The target is a head-tail adaptor protein from Alphaproteobacteria. The site lies mostly on its strands and mixes hydrophobic patches with polar and charged side chains.

Target sequence: MRAGKLDRLITIEEGKEVIDGHGGVTFVWSKFADLRAQIVQASTEEFIRAYGALDETIIIFRTHYIDGVATSHRVVFQGEPFNVKELKEIGRRVGLEIRCVRQA

The starting design is a 71-residue minibinder that meets the site mainly through helices 1 and 3 and a loop.

Starting sequence: SYLREIADFFQKVVRGEIEEVTEEDVERILRMFRQLSSEERELAIKAVRELARLLPDEPFFKEMLKLLEAQ

All structures and outcomes here are computed predictions, and none is a laboratory measurement.

## Step 1: E39R+E50D

Binder E39 has no steady contact, while E50, also on helix 3, forms a salt bridge with target R102. Does E39R+E50D hold the target more tightly?

Seemingly not; its predicted grip stays similar. The pose shifts, R39 grazes target Y51, and D50 trades the salt bridge for a hydrogen bond to target T57, perhaps an even exchange. The starting design remains the running best.

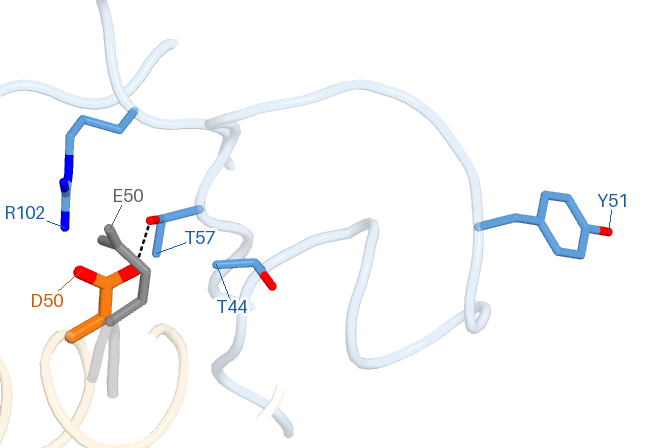
E50D near target T57 and R102, with the old side chain gray, the new one orange and target residues blue. Each close-up shows one of several predicted models, with close polar atoms joined by dashes; the text follows the consensus of the predictions, so the two can differ.

## Step 2: Q11N+E42R+A47L

On helix 1, binder Q11 rests against target Q41. On helix 3, E42 has no steady partner and A47 skims target I48 and Y51. Does Q11N+E42R+A47L weaken or strengthen the association?

It is predicted to strengthen it, and becomes the running best. N11 keeps Q41 and hydrogen-bonds to the target's A42 backbone and to S43. L47 packs against target S43 and F47, while R42 stays unpaired. The shorter amide and the larger hydrophobic side chain could both help, but their effects cannot be separated.

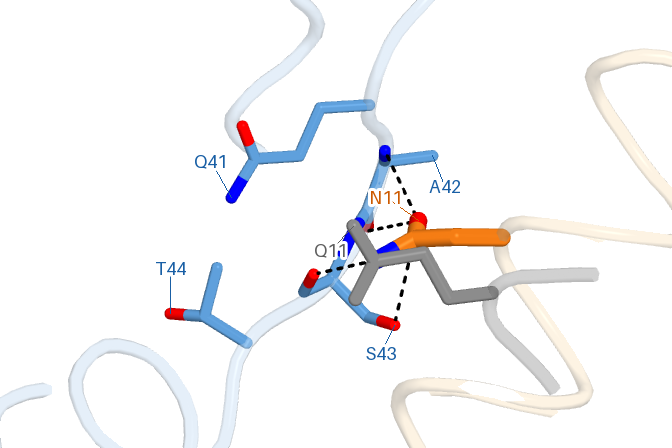
Q11N beside target Q41, A42, S43 and T44.

## Step 3: A7S

Binder A7, on helix 1, now only brushes target S43. Tighter or looser binding after A7S?

Tighter, by prediction, so S7 is carried forward. Serine adds a hydroxyl with little extra bulk and hydrogen-bonds to target S43, the likely source of the gain.

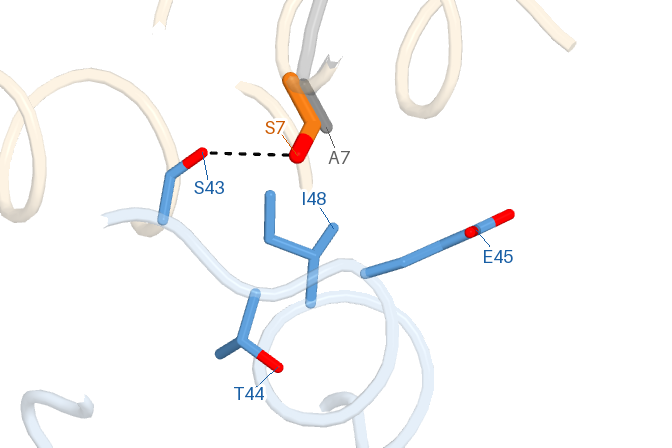
A7S near target S43 and T44.

## Step 4: P56L

Binder P56, in the loop after helix 3, lightly touches target Q78. What would you predict P56L does to complex formation?

Complex formation is predicted to be strongly disfavoured, and P56 stays. No reliable pose emerges, so contacts cannot explain the loss. Proline restricts the backbone and may hold this loop in shape.

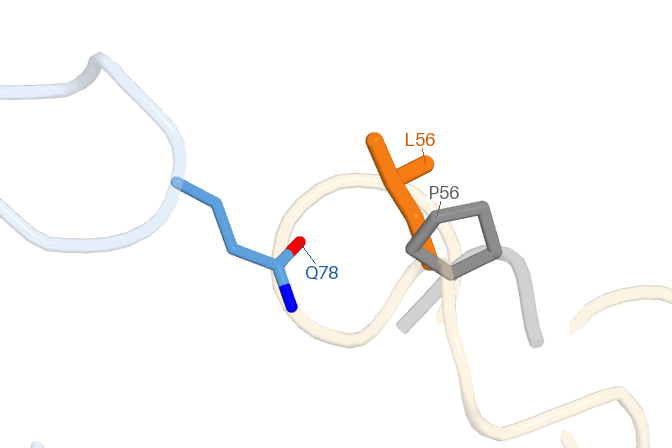
P56L beside target Q78.

## Step 5: S38P+E50D

On helix 3, binder S38 lacks a steady contact and E50 still pairs with target R102. Would swapping the running best for S38P+E50D improve our hit?

Yes, a predicted improvement, and both substitutions are kept. P38 has no steady contact, while D50 hydrogen-bonds to and packs against target T57. The pose shifts: binder R42 gains a salt bridge to target D55 as binder K46 loses its own, and S7's hydrogen bond disappears. E50D brought no net gain in step 1, so its benefit, if any, seems to depend on the accompanying substitutions.

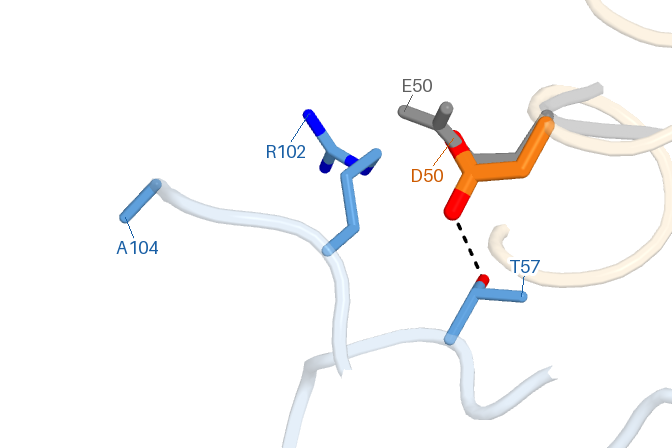
E50D with target T57, R102 and A104.

## Step 6: R42K+L47F+L54W

Along helix 3, binder R42 pairs with target D55, L47 covers target A42, S43 and T44, and L54 sits against target F77, E80 and F82. Does R42K+L47F+L54W grip the target more tightly?

Seemingly not; its predicted grip loosens, and the running best stands. Binder F47 additionally reaches target T57, and W54 spreads over the hydrophobic patch, hydrogen-bonding to target Q78 and E80. However, K42 loses the salt bridge and D50 leaves T57 as the pose shifts. The bulky rings may gain contacts by displacing more useful ones.

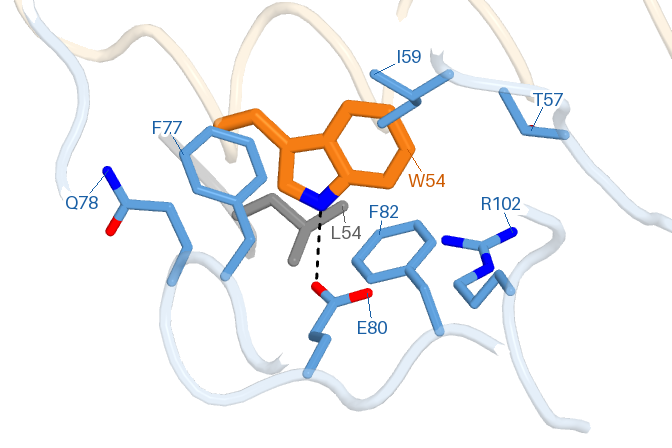
L54W among target T57, I59, F77, Q78, E80 and F82.

## Step 7: L51I+L54F

Binder L51, on helix 3, contacts target A42, and L54 lies on target F77, E80 and F82. Does L51I+L54F strengthen or weaken the association?

It is predicted to weaken it greatly, so both leucines stay. I51 still touches A42, while F54 meets target T57, I59 and F82 but not F77 or E80. The ring may fit poorly, or isoleucine's branching near the backbone may strain the helix.

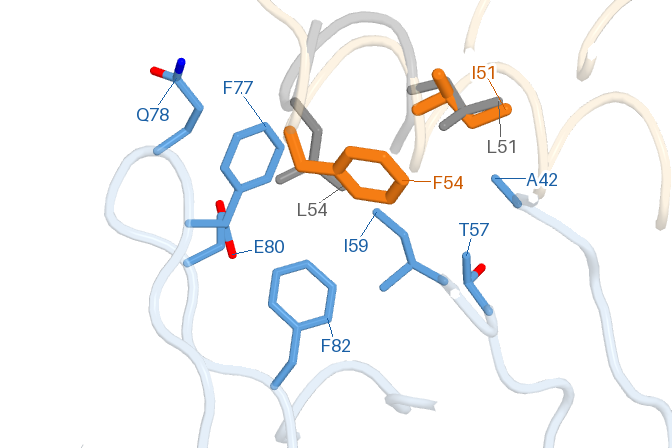
L51I+L54F with target A42, T57, I59, F77 and F82.

## Step 8: R15M+L54G

Binder R15, on helix 1, lies against target V40 and hydrogen-bonds to its backbone, while L54 covers the target's F77 and F82 patch. Tighter or looser after R15M+L54G?

Much looser in the prediction, with no dependable pose, and neither substitution is kept. Methionine cannot donate arginine's side-chain hydrogen bond, and glycine removes hydrophobic packing and destabilizes helices. Either could be responsible.

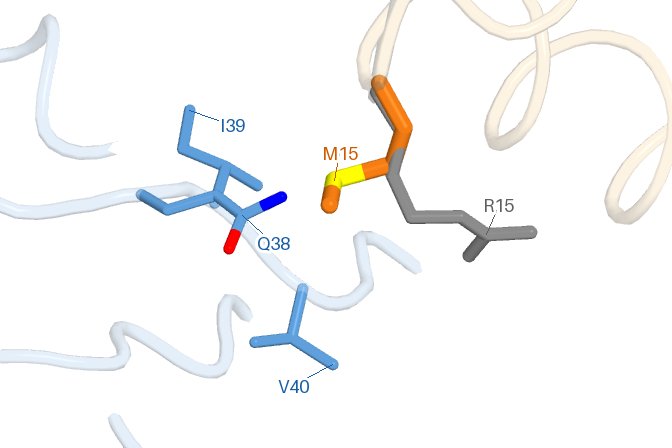
R15M, laid onto the earlier design's pose, near target Q38, I39 and V40.

## Step 9: K46R+L47M

Binder K46, on helix 3, packs against target D55 and hydrogen-bonds to its backbone, close to the like-charged target R102. Binder L47 covers target A42 through T44. How should K46R+L47M affect complex formation?

It is predicted to be strongly disfavoured, leaving the running best unchanged. In a shifted pose, R46 forms a salt bridge with D55 and contacts target Y51. M47 moves to target F47, and binder L51 leaves A42. The new salt bridge apparently cannot repay the lost strand packing.

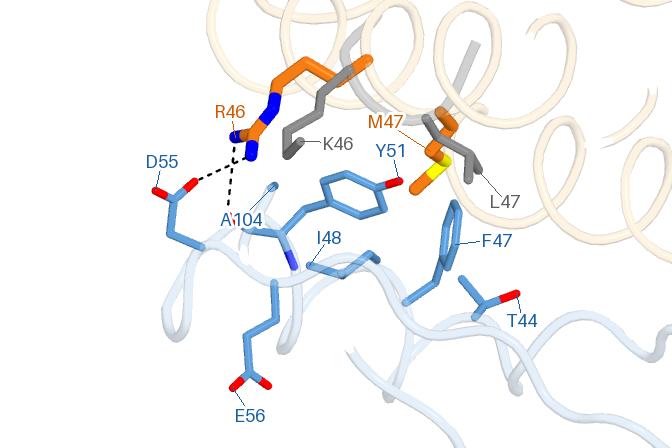
K46R+L47M near target T44, F47, Y51 and D55.

## Step 10: K46R+L54I

Binder K46 rests on target D55, and L54 on target F77, E80 and F82. Would adopting K46R+L54I improve our hit?

No, it is a large predicted setback and is dropped. The pose shifts, and R46 pairs with D55 while binder R42 loses that partner. I54 touches target I59 and E80 but neither aromatic ring. The arginines may compete, and isoleucine may be the wrong shape for the patch.

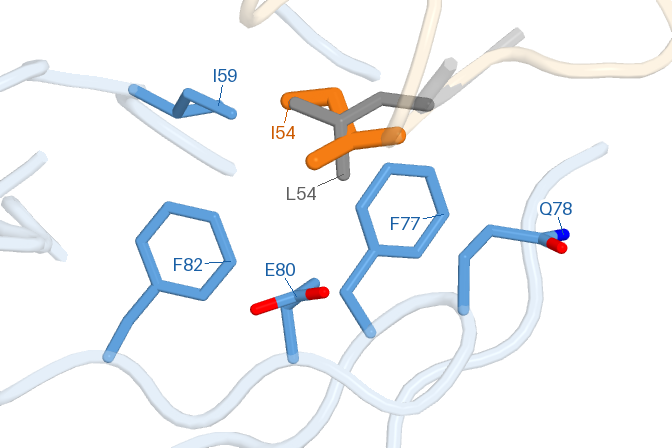
L54I with target I59, F77, E80 and F82.

## Step 11: L3F+E39R

Binder L3, on helix 1, grazes target F47, and binder E39 has no steady partner. Does L3F+E39R hold on more tightly?

Seemingly yes, by a large predicted margin, making it the running best. F3 has no steady contact, but R39 and binder R42 both form salt bridges with target E46. Binder L43 gains a backbone hydrogen bond to target T44 and packing against target E45. Reversing the charge near this acidic stretch plausibly helps, although F3 may contribute. In step 1, R39 did not pair with E46 and brought no net gain, so context seems to matter.

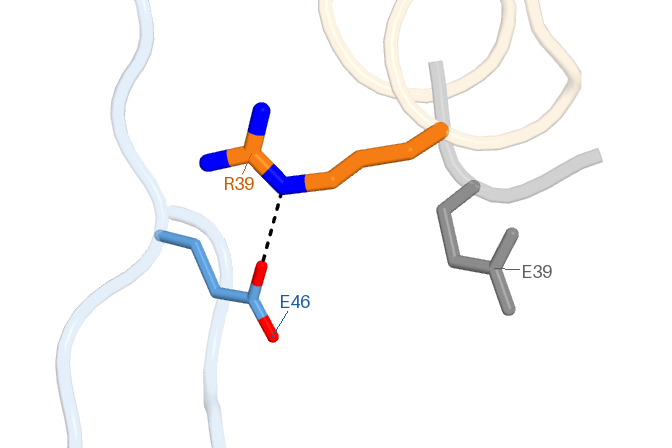
E39R beside target E46.

## Step 12: L43M+A44M

On helix 3, binder L43 packs against target T44, E45 and D55, and A44 just brushes T44. Does L43M+A44M weaken or strengthen the association?

It weakens the modelled association and is set aside. M43 keeps only its T44 contacts, including the backbone hydrogen bond, and M44 finds no steady partner. Binder K46 and L47 also lose T44, suggesting that the longer side chains seat the helix less snugly.

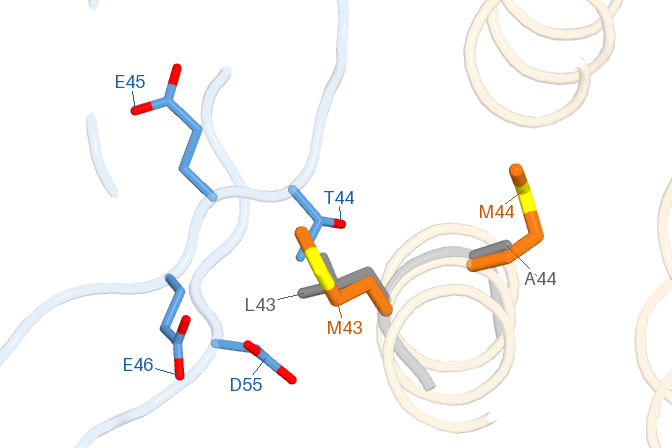
L43M+A44M near target T44, E45, E46 and D55.

## Step 13: L43I+L47A

Binder L43 and L47 together cover target A42 through E45, with L43 also reaching target D55. Tighter or looser after L43I+L47A?

Far looser, as computed, so the leucines remain. The pose shifts, I43 moves to target I48, and A47 only skims target T57. The salt bridges to target E46 disappear, suggesting that leucine packing helps position the binder's arginines.

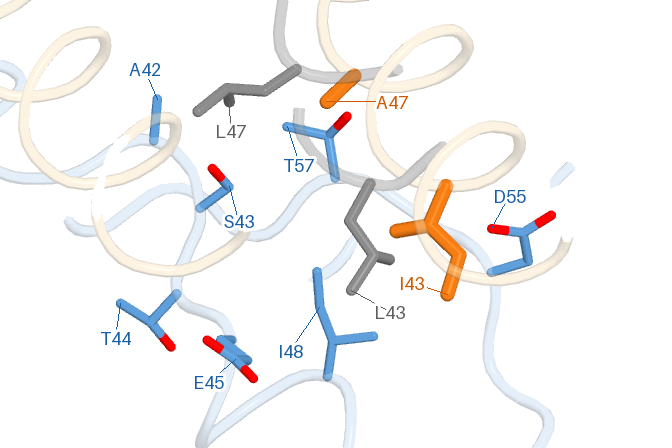
L43I+L47A near target A42, S43, T44, I48 and T57.

## Step 14: L43F

Besides its side-chain packing, binder L43 hydrogen-bonds through its backbone to target T44. What do you predict for complex formation after L43F?

It is predicted to be disfavoured, and L43 stays. F43 packs against target T44, E46 and D55 but loses E45 and the hydrogen bond, while binder K46 leaves target E56. As with methionine and isoleucine, hydrophobicity alone seems unable to replace leucine's shape.

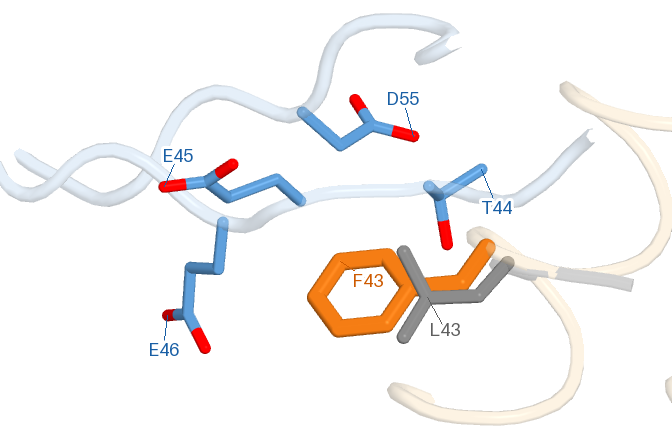
L43F among target T44, E45, E46 and D55.

## Step 15: V14F

Binder V14, on helix 1, sits against target I39. Would switching to V14F improve our hit?

No, the prediction is a major setback, and V14 is retained. F14 touches target I39 and A42, but binder N11, R15 and L43 lose packing against target Q41, V40 and E45, respectively. The ring probably props the binder away from the strand.

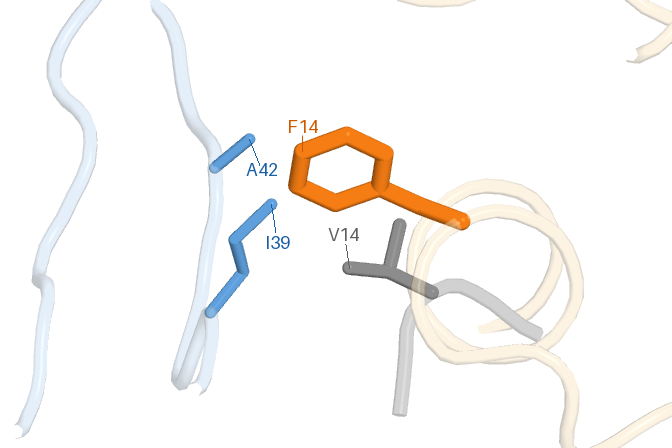
V14F beside target I39 and A42.

## Step 16: L47P+L54F

Binder L47 covers target A42 through T44, and L54 meets target F77, E80 and F82. Does L47P+L54F hold the target more tightly?

Seemingly not; its predicted grip loosens sharply, and no credible pose emerges. Proline lacks a backbone amide hydrogen and probably disrupts helix 3. F54 also appeared in step 7's setback, so it may share the blame. Neither is kept.

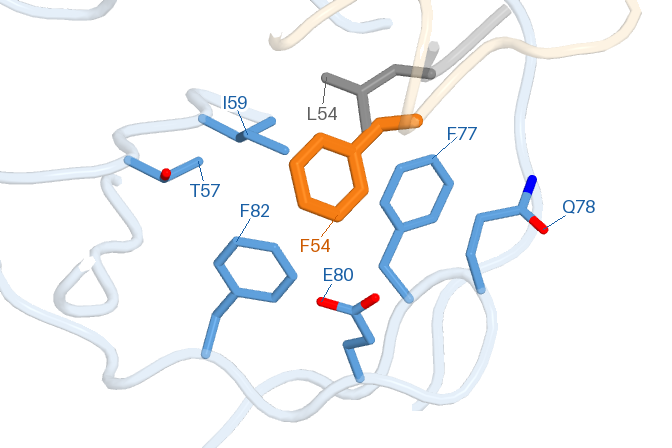
L54F near target T57, I59, F77 and F82.

## The best design

The overall best comes from step 11 and carries L3F+A7S+Q11N+S38P+E39R+E42R+A47L+E50D. It is predicted to bind far better than the start, with a confidently modelled interface.

Final sequence: SYFREISDFFNKVVRGEIEEVTEEDVERILRMFRQLSPRERRLAIKLVRDLARLLPDEPFFKEMLKLLEAQ

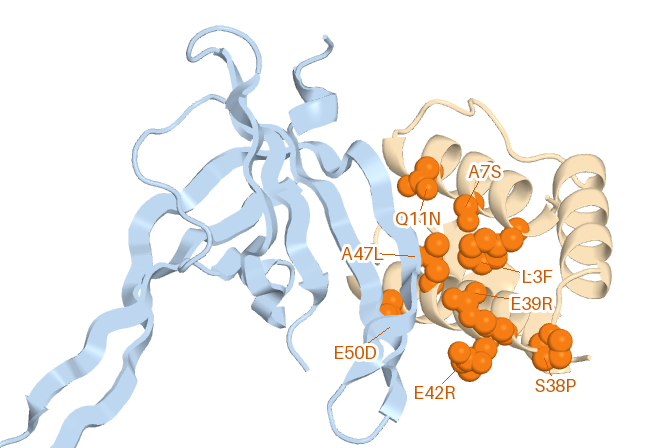
The whole final complex, with the target pale blue, the binder pale orange and side chains that differ from the start shown as orange spheres.

## What this target wants

On binder helix 3, the predictions favor leucines at 43, 47 and 51 against target A42 through E45, and at 54 against target F77 and F82. They favor arginines at binder 39 and 42 facing acidic target E46 and D55, lysine at 46, and aspartate at 50 bonding to target T57. Binder R53 and D57 add salt bridges to target E80 and R8, though neither was varied.

On helix 1, they favor compact V14 against target I39, flanked by the hydrogen-bond donors N11 and R15 along the target backbone. Binder S7 helped when introduced, but its bond did not persist, and F3 and P38 have no clear contact role.

The predictions argue against aromatic bulk at binder 14 or 43 and against replacing the loop's P56 with leucine. Variants that replaced L47, L51 or L54, or introduced R46, also fared worse, though always with other substitutions present. Overall, the predictions favor side chains whose shape preserves their neighbours' contacts over those that simply touch more of the target.